The target is RsmD from Bacteroidota, a methyltransferase that modifies a guanine in 16S ribosomal RNA. The site combines an exposed β-strand with neighboring strands, helices and loops, and the binder is a nanobody.

Target sequence: MRIISGQFRGKKINAPSNLPVRPTTDFAKEALFNVLNNHYDFDEISILDLFSGIGSISLEFASRGSKRIVSVDQDAGCVKFLSEMIQSMNLGEVNSIVRNDVFQFLNRNSFGNFEVIFADPPFVFEQTDYDKIIQLVKENDWLKPEGELVLEHSSHIQFDEHPHLLQTRKYGNVHFSFFDFES

Starting nanobody: QVQLQESGGGLVQTGGSLRLSCKASGRTSSIKIMAWSRQAPGKQREFVASIRLSFGDAYYSGSVKGRFTVSRDNAKETVYLQMNDLKPEDSAVYYCAALNTPILDLDEDTIVYWGRGTQVTVSS

In silico complex, binder last:
């Protein structure tokens, strides 16, 4: 994995092989950020990265100039790795980490709102787990009115009937579904 | 080479409020996060709240959610813990802590500096 653009373009994110991570391909990440770049100036938005893993998405936002990033993951090894990356890249002023279960984290909001919330849940999650993420983000006011929630999921997860779905972008087996709550 | 001084503890009735302060002095430039922990007699020390000094992002334990608020005044190098709706189980020595890590949830192994603590006693 590598950082695609910005201050740290080309930097490799090489985590120990024993970490429980699902790698997003460089292709899928580039495609995601092309979509986001059409909607946002990265230096003007705050980011919440749920199930952040080794921080591929968090560090990409930071490289592109985002000034406030909160990364949430329950795995201690992933949190330690990302903490070391943030410190070595001198990103401690813009990127903080919470080691917690994402559902517990979302159940009480002490951080305010974010323009972009990204979630790449474990592949074992079922439809009801994805629906719960959407519900908690809405009910506890995690998303700004003009913000977007982005869920990364496989093709067996479907949101076609969801009242808040804006679009789904498909890149092979990697899908990104976008939500807002302006209804 | 960082000193932390807590103040504002005392005796308060159930349902009452207190505001704790923690002033940092010395070589404070490396501190990224300040936090509050507490220890009741016979119990393990437990995390209460933390705040990132750069943005004021705050994280709270479940036991204090909605009742406690952590805040900072960077010009005074001071953090505060506003404690409302106090209960007898909140009685403890409250410790200020300082960390140079981006991680908001406390881990005793990541704590760099501790204050001496201030007693909070909530009467029934």
């Amino acid at each position: 994995m590598r950082i695609i653009s910005g201050q740290f373009r080309g930097k490799k994110i090489n985590a120990p092989s024993n970490l429980p991570v699902r790698p997003t391909t460089d292709f899928a990440k580039e495609a995601l950020f092309n979509v986001l770049n059409n909607h946002y100036d990265f230096d003007e938005i705050s980011i919440l990265d749920l199930f952040s893993g080794i921080g591929s998405i968090s560090l990409e936002f930071a490289s592109r100039g985002s000034k406030r990033i909160v990364s949430v993951d329950q795995d201690a090894g992933c949190v330690k790795f990302l903490s070391e990356m943030i410190q070595s890249m001198n990103l401690g002023e813009v990127n903080s980490i919470v080691r917690n279960d994402v559902f517990q984290f979302l159940n009480r909001n002490s951080f305010g709102n974010f323009e972009v919330i990204f979630a790449d849940p474990p592949f074992v999650f079922e439809q009801t787990d994805y629906d719960k993420i959407i519900q908690l983000v809405k009910e506890n006011d995690w998303l700004k009115p003009e913000g977007e929630l982005v869920l990364e999921h496989s093709s067996h997860i479907q949101f076609d009937e969801h009242p808040h779905l804006l679009q789904t972008r498909k890149y092979g087996n990697v899908h990104f579904s976008f939500f807002d709550f302006e209804s | 080479q960082v000193q932390l001084q807590e103040s504002g503890g005392g005796l308060v009735q159930t349902g009452g409020s207190l505001r704790l302060s923690c002033k940092a002095s010395g070589r404070t430039s490396s501190i990224k996060i300040m936090a509050w922990s507490r220890q009741a007699p016979g119990k393990q020390r437990e995390f209460v709240a933390s705040i990132r000094l750069s943005f004021g992002d705050a994280y709270y334990s479940g036991s204090v959610k909605g009742r406690f608020t952590v805040s900072r005044d960077n010009a005074k190098e001071t953090v505060y813990l506003q404690m409302n709706d106090l209960k007898p189980e909140d009685s403890a020595v409250y410790y200020c802590a300082a960390l140079n890590t981006p991680i908001l949830d406390l881990d005793e192994d990541t704590i760099v500096y501790w204050g001496r603590g201030t007693q909070v006693t909530v009467s029934s």

Numbering is sequential along each chain, with no antibody scheme. Every structure and binding effect here is a computer prediction, not a measurement. Each mutant is made from, and compared with, the baseline: the best design so far.

In the binder's CDR3, P102 rests against target S83, I86 and Q87 and forms a backbone hydrogen bond with I97, while binder I103 touches target V79, S83 and I97. What does P102T+I103F do?

The mutant is predicted to bind much more weakly, and the model cannot place it reliably. Losing proline's rigidity or crowding the target helix with phenylalanine could each be responsible.

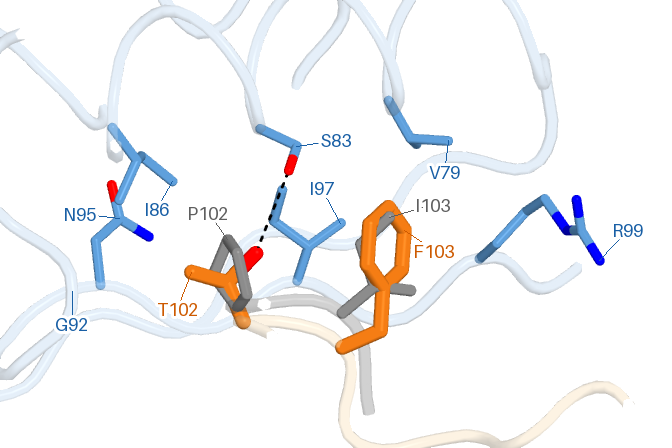
P102T+I103F near target S83, I86 and I97, with old side chains gray, new ones orange and target residues blue, as in all close-ups. These views use one predicted model apiece and draw its polar contacts as dashes; the text goes by what most predictions agree on, which may be fewer bonds.

Binder D57, in CDR2, forms a salt bridge with target R68 and touches F111. Binder L104, in CDR3, contacts target S96, V98 and F111 and pairs its backbone with I97. How does D57Y+L104H fare?

It is expected to be a far weaker binder, with no dependable pose. Tyrosine cannot make the salt bridge, and polar histidine probably suits the hydrophobic patch poorly.

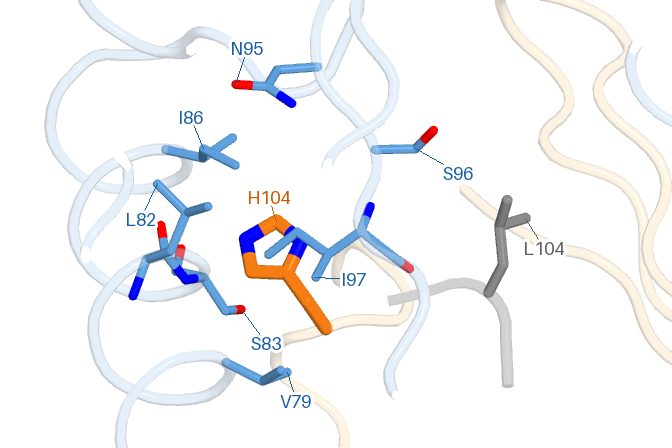
L104H, overlaid on the baseline pose, near target S96 and I97.

What about P102I+L104W, which replaces both binder residues that pair with the backbone of target I97?

The pair is computed to be highly unfavorable, and its placement is uncertain. Both new residues are hydrophobic, so size and backbone shape are the likelier problems.

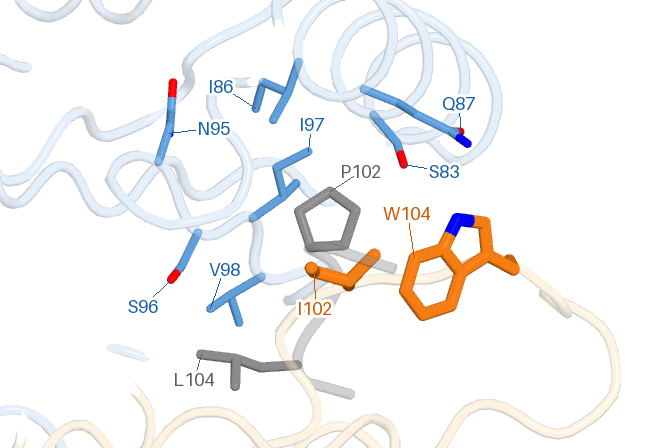
P102I+L104W near target I86, I97 and V98.

In CDR2, binder R52 touches target S96, while binder Y59 lies against target V98 and F111 and hydrogen-bonds to target N100. What follows from R52N+Y59H?

Predicted binding is much weaker, and no clear pose emerges. Histidine may be too short and polar to do both of tyrosine's jobs, though the two effects cannot be separated.

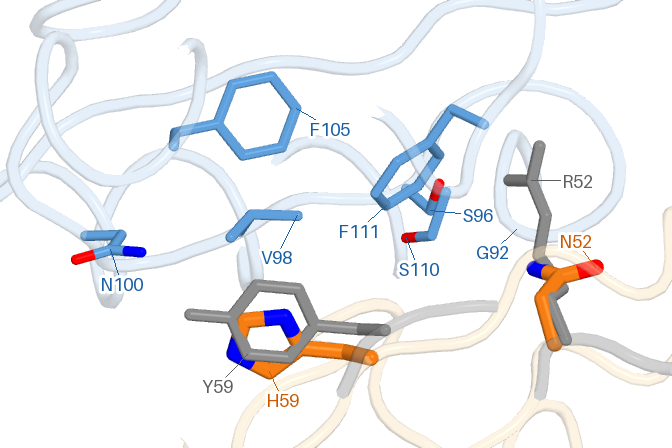
R52N+Y59H near target S96, V98, N100 and F111.

Binder T101 only grazes target S83 and Q87, beside the more closely engaged binder P102. How does T101Q+P102F compare?

This mutant is expected to be a much weaker binder and has no trustworthy pose. A large aromatic ring may not fit where the compact proline meets the helix.

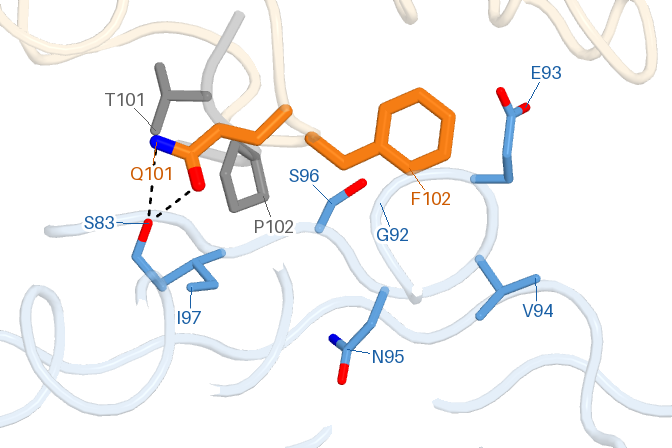
T101Q+P102F near target S83, N95 and I97.

Binder I103 sits by target V79 and I97, and binder L104 by target V98 and F111. What is the effect of I103L+L104E?

It is computed to be strongly unfavorable, leaving the contacts unresolved. The first substitution is conservative, so suspicion falls on the cost of burying glutamate among hydrophobic side chains.

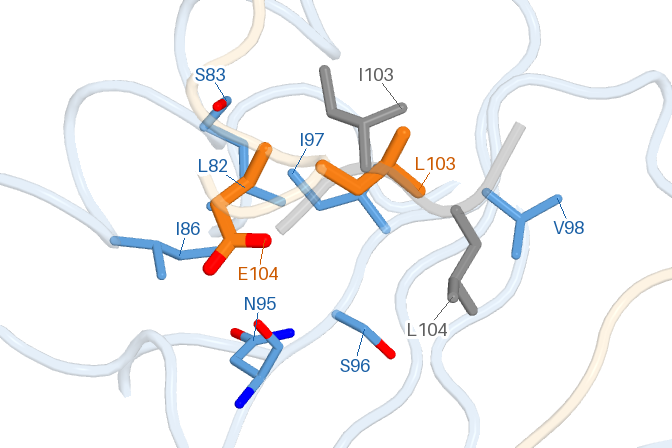
I103L+L104E, overlaid on the baseline pose, near target S83, I97 and V98.

The binder's N100, in CDR3, brushes target Q87. What happens when it changes along with I103 in N100H+I103E?

The mutant is predicted to bind far more weakly, without a settled position. Target V79 and I97 offer nothing to balance a negative charge, which plausibly explains the loss.

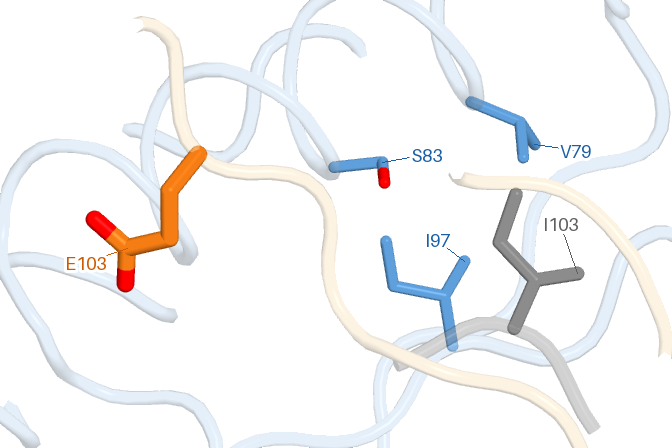
I103E, overlaid on the baseline pose, near target V79, S83 and I97.

Binder D105 lies against target R99 and forms a salt bridge with it, next to binder L104 on the hydrophobic patch. How does L104I+D105S do?

It is expected to be a far weaker binder, and the model finds no reliable arrangement. Isoleucine branches closer to the backbone than leucine and may fit badly, though serine also gives up the charge pair.

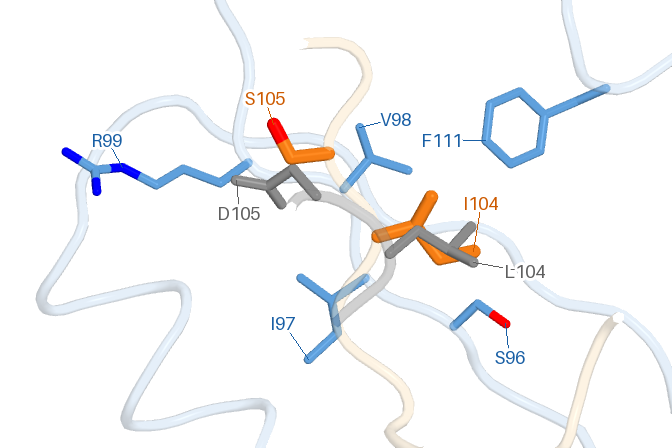
L104I+D105S near target V98, R99 and F111.

Binder K32, in CDR1, makes a salt bridge with target E93, as binder D57 does with target R68. What does K32G+D57E bring?

The change is computed to be very unfavorable, with an uncertain pose. Glutamate keeps the charge but may be too long for the space by target R68 and F111. Glycine's loss of a side chain could also contribute.

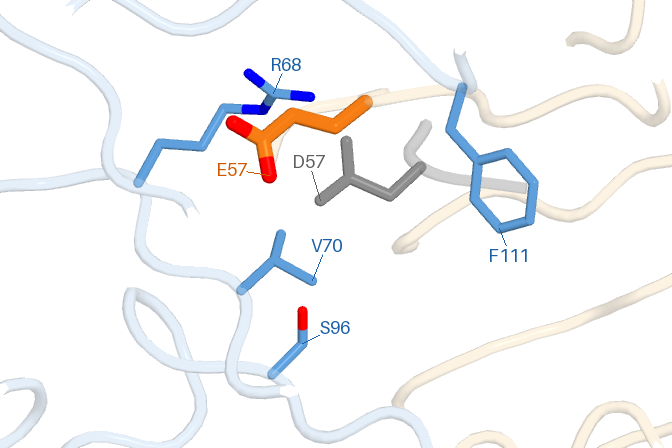
D57E near target R68 and F111.

And K32L+N100R, which replaces the lysine paired with target E93 and the asparagine at the edge of target Q87?

This mutant is predicted to bind more tightly and becomes the baseline. Binder L32 touches target G92, binder R100 still only skims target Q87, and binder R52 gains contact with target E93. The lysine salt bridge thus appears dispensable, and leucine may nestle better against the loop, but neither substitution can be credited alone.

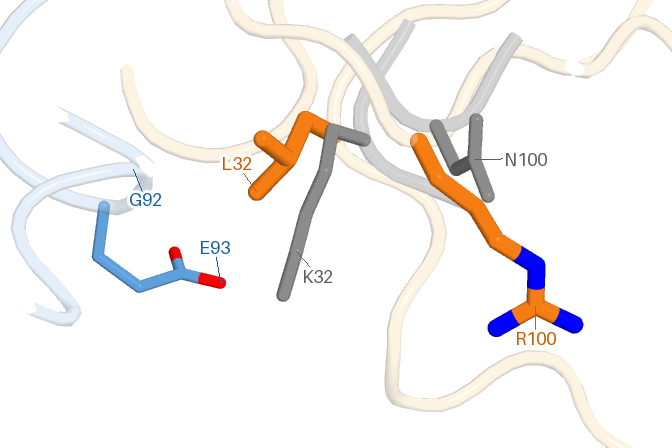
K32L+N100R with target G92 and E93.

Binder Y59 spans target V98, F111 and N100, and binder D105 now holds target R99 by a backbone hydrogen bond as well as the salt bridge. What comes of Y59K+D105N?

The mutant is expected to be a much weaker binder and cannot be positioned with confidence. Lysine probably covers the hydrophobic patch less well than an aromatic ring, while asparagine's share is unknown.

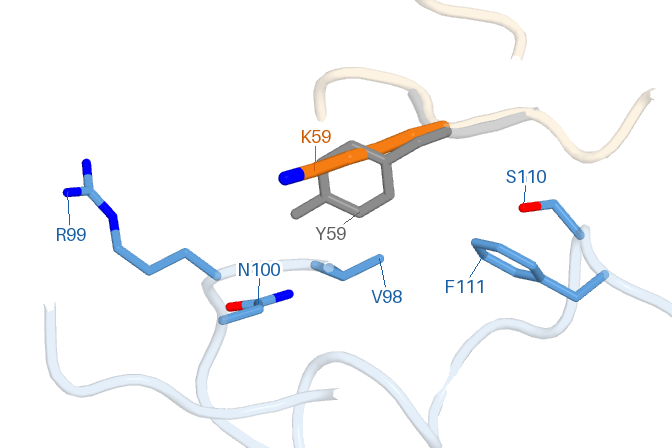
Y59K, overlaid on the baseline pose, near target V98, N100 and F111.

In CDR2, binder S54 hydrogen-bonds to the backbone of target E93, and binder F55 leans on target K67 and R68. How does S54F+F55V turn out?

It is computed to be highly unfavorable, with no credible pose. Phenylalanine lacks serine's hydroxyl, and valine likely covers less of the long lysine and arginine side chains.

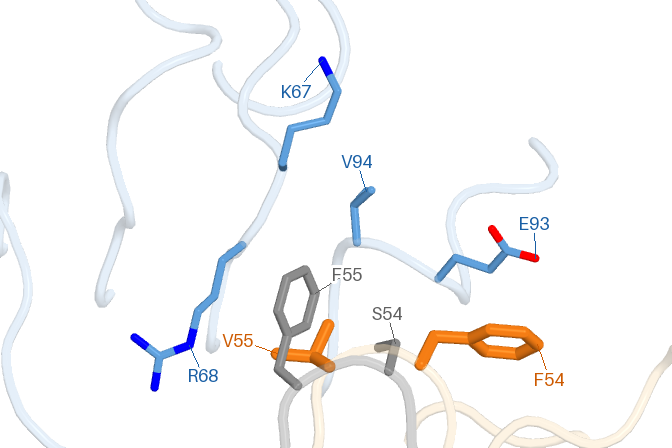
S54F+F55V near target K67, R68 and E93.

In CDR3, binder T101 lightly touches target S83 and Q87, and binder I111 has no lasting target contact. What does T101V+I111P do?

It is predicted to bind more tightly, so both substitutions join the baseline. Binder V101 settles against target Q87, while binder P111 stays off the target. Elsewhere, binder R52 gains a hydrogen bond to target S96, and binder D107 a salt bridge with target R99. Valine keeps threonine's shape and proline may stiffen the loop, so either could be helping.

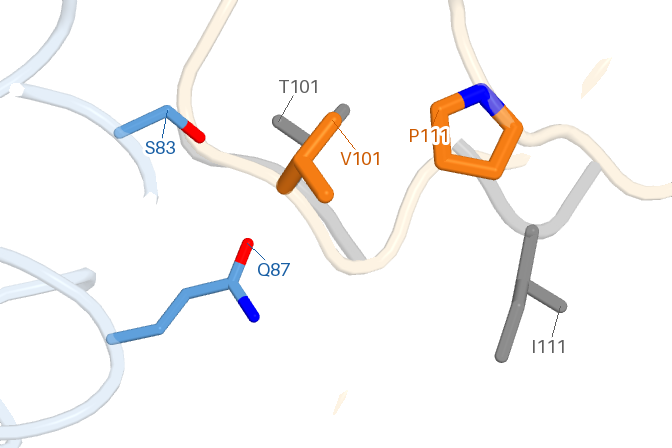
T101V+I111P with target S83 and Q87.

Binder D57 pairs with target R68, and the backbone of binder A58 hydrogen-bonds to target S110. What is the result of D57Y+A58P?

Binding is predicted to be far weaker, and the pose is unreliable. The salt bridge is again impossible, and proline, with no backbone NH, may disturb the local hydrogen bonding.

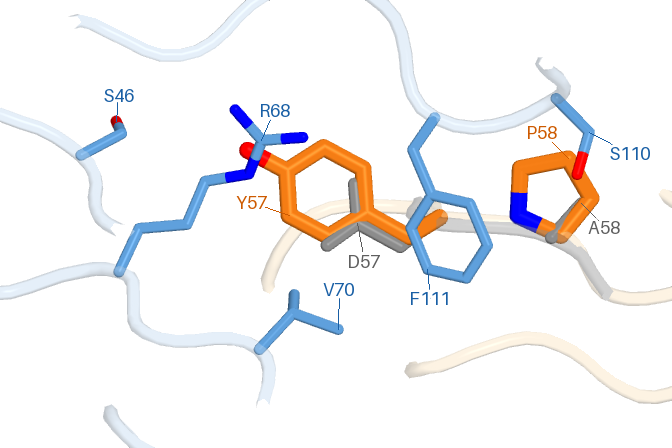
D57Y+A58P, overlaid on the baseline pose, near target R68, S110 and F111.

Binder I103 and L104 together cover target V79, I97, V98 and F111. How does I103A+L104A compare?

It is expected to be a much weaker binder, with no well-defined placement. Alanine can still form backbone hydrogen bonds, which suggests that the side-chain contacts matter in their own right.

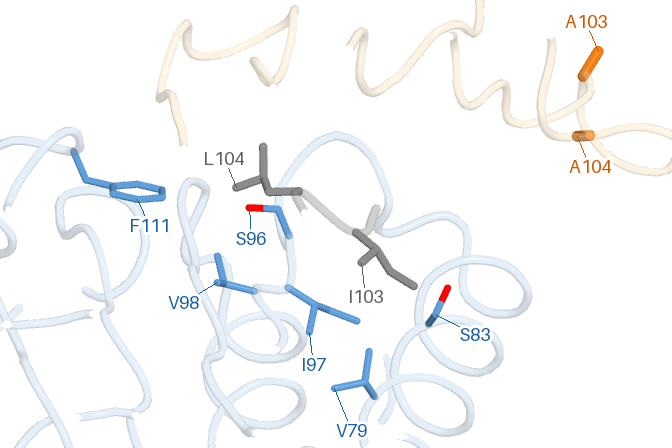
I103A+L104A, overlaid on the baseline pose, near target V79, I97, V98 and F111.

Binder S30, in CDR1, makes no steady contact. Binder R52 now touches target E93 and hydrogen-bonds to target S96 and the backbones of G92 and E93. What about S30G+R52I?

The pair is computed to be favorable and is carried forward. Binder G30 remains off the target, and binder I52 rests on target S96, which binder L104 no longer touches. Binder S54 moves against target E93 and regains its hydrogen bond to that backbone. A compact hydrophobic residue may let CDR2 seat better despite the lost arginine bonds, although glycine could contribute indirectly.

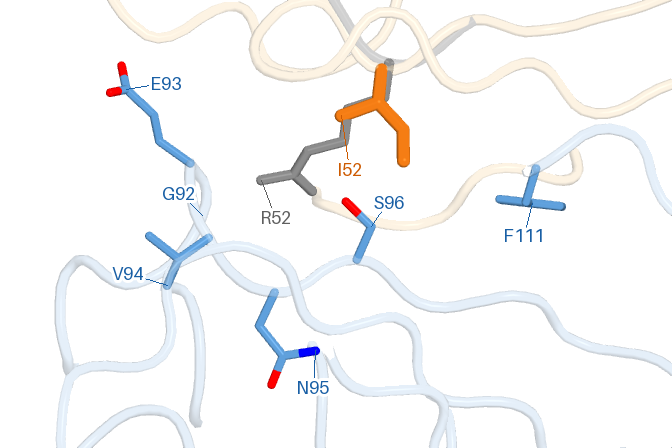
R52I near target G92, E93 and S96.

Binder L99 and T110, both in CDR3, have no persistent contact with the target. What does L99S+T110I do?

Predicted binding is about the same, and the baseline stands. Neither new residue engages the target, which probably explains the tolerance, though binder V101 loses its contact with target Q87.

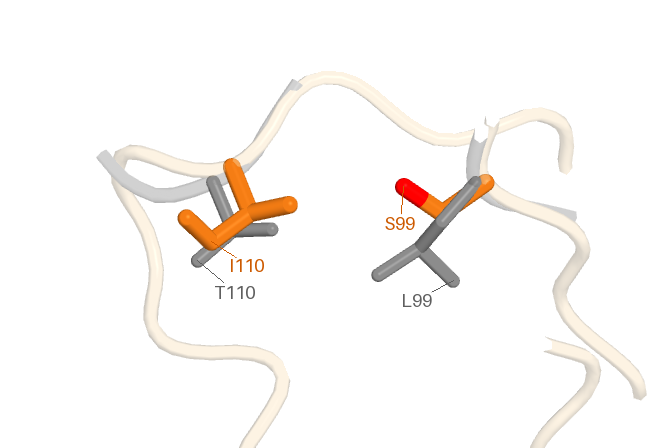
L99S+T110I, with no target residue close enough to draw.

Binder D105 lies against target R99 and hydrogen-bonds to its backbone. What happens when it changes along with the non-contacting binder L99 in L99S+D105P?

The pair is computed to be roughly neutral and is not kept. Binder P105 only brushes target R99, but binder L104 gains a backbone hydrogen bond to that residue, and binder L32 reaches target E93. Binder V101, P102 and L104 lose contact with target Q87, S83 and V98, respectively. Gains and losses may cancel. Aspartate seems dispensable in this baseline, hinting that L104I and Y59K caused the earlier losses when position 105 changed.

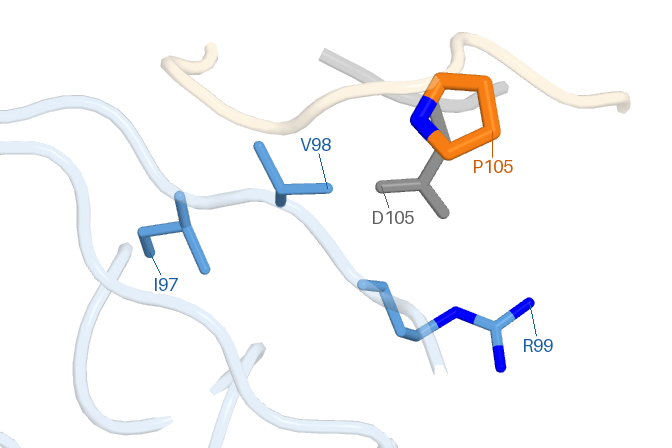
D105P near target I97, V98 and R99.

The best design carries S30G+K32L+R52I+N100R+T101V+I111P. It has a confidently modelled interface and is predicted to bind much more tightly than the starting nanobody.

Final sequence: QVQLQESGGGLVQTGGSLRLSCKASGRTSGILIMAWSRQAPGKQREFVASIILSFGDAYYSGSVKGRFTVSRDNAKETVYLQMNDLKPEDSAVYYCAALRVPILDLDEDTPVYWGRGTQVTVSS

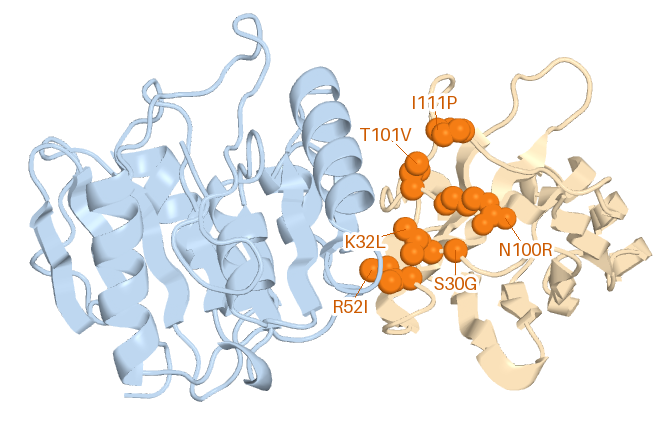
The final complex, with the target pale blue, the binder pale orange and the side chains that differ from the start as orange spheres.

For this target, the predictions favor a CDR3 that pairs its backbone with target I97 and places hydrophobic side chains on both sides of that strand. Binder P102 and I103 face the helix bearing target V79, S83 and I86, while binder L104 shares target V98 and F111 with the aromatic binder Y59. In CDR2, they favor keeping a short acid at 57 for target R68, a small hydroxyl at 54 for the backbone of target E93, an aromatic at 55 for target K67 and R68, and the backbone bond from 58 to target S110.

The predicted gains come with aliphatic residues at binder positions 32, 52 and 101, around the rim, and binder D107 supplies an acid for target R99. Binder positions 99, 105 and 110 appear more tolerant. The predictions argue against charge, added bulk or truncation at binder positions 102 to 104, and against replacing binder D57 or Y59. Because substitutions always came in pairs, each single-position preference remains an inference.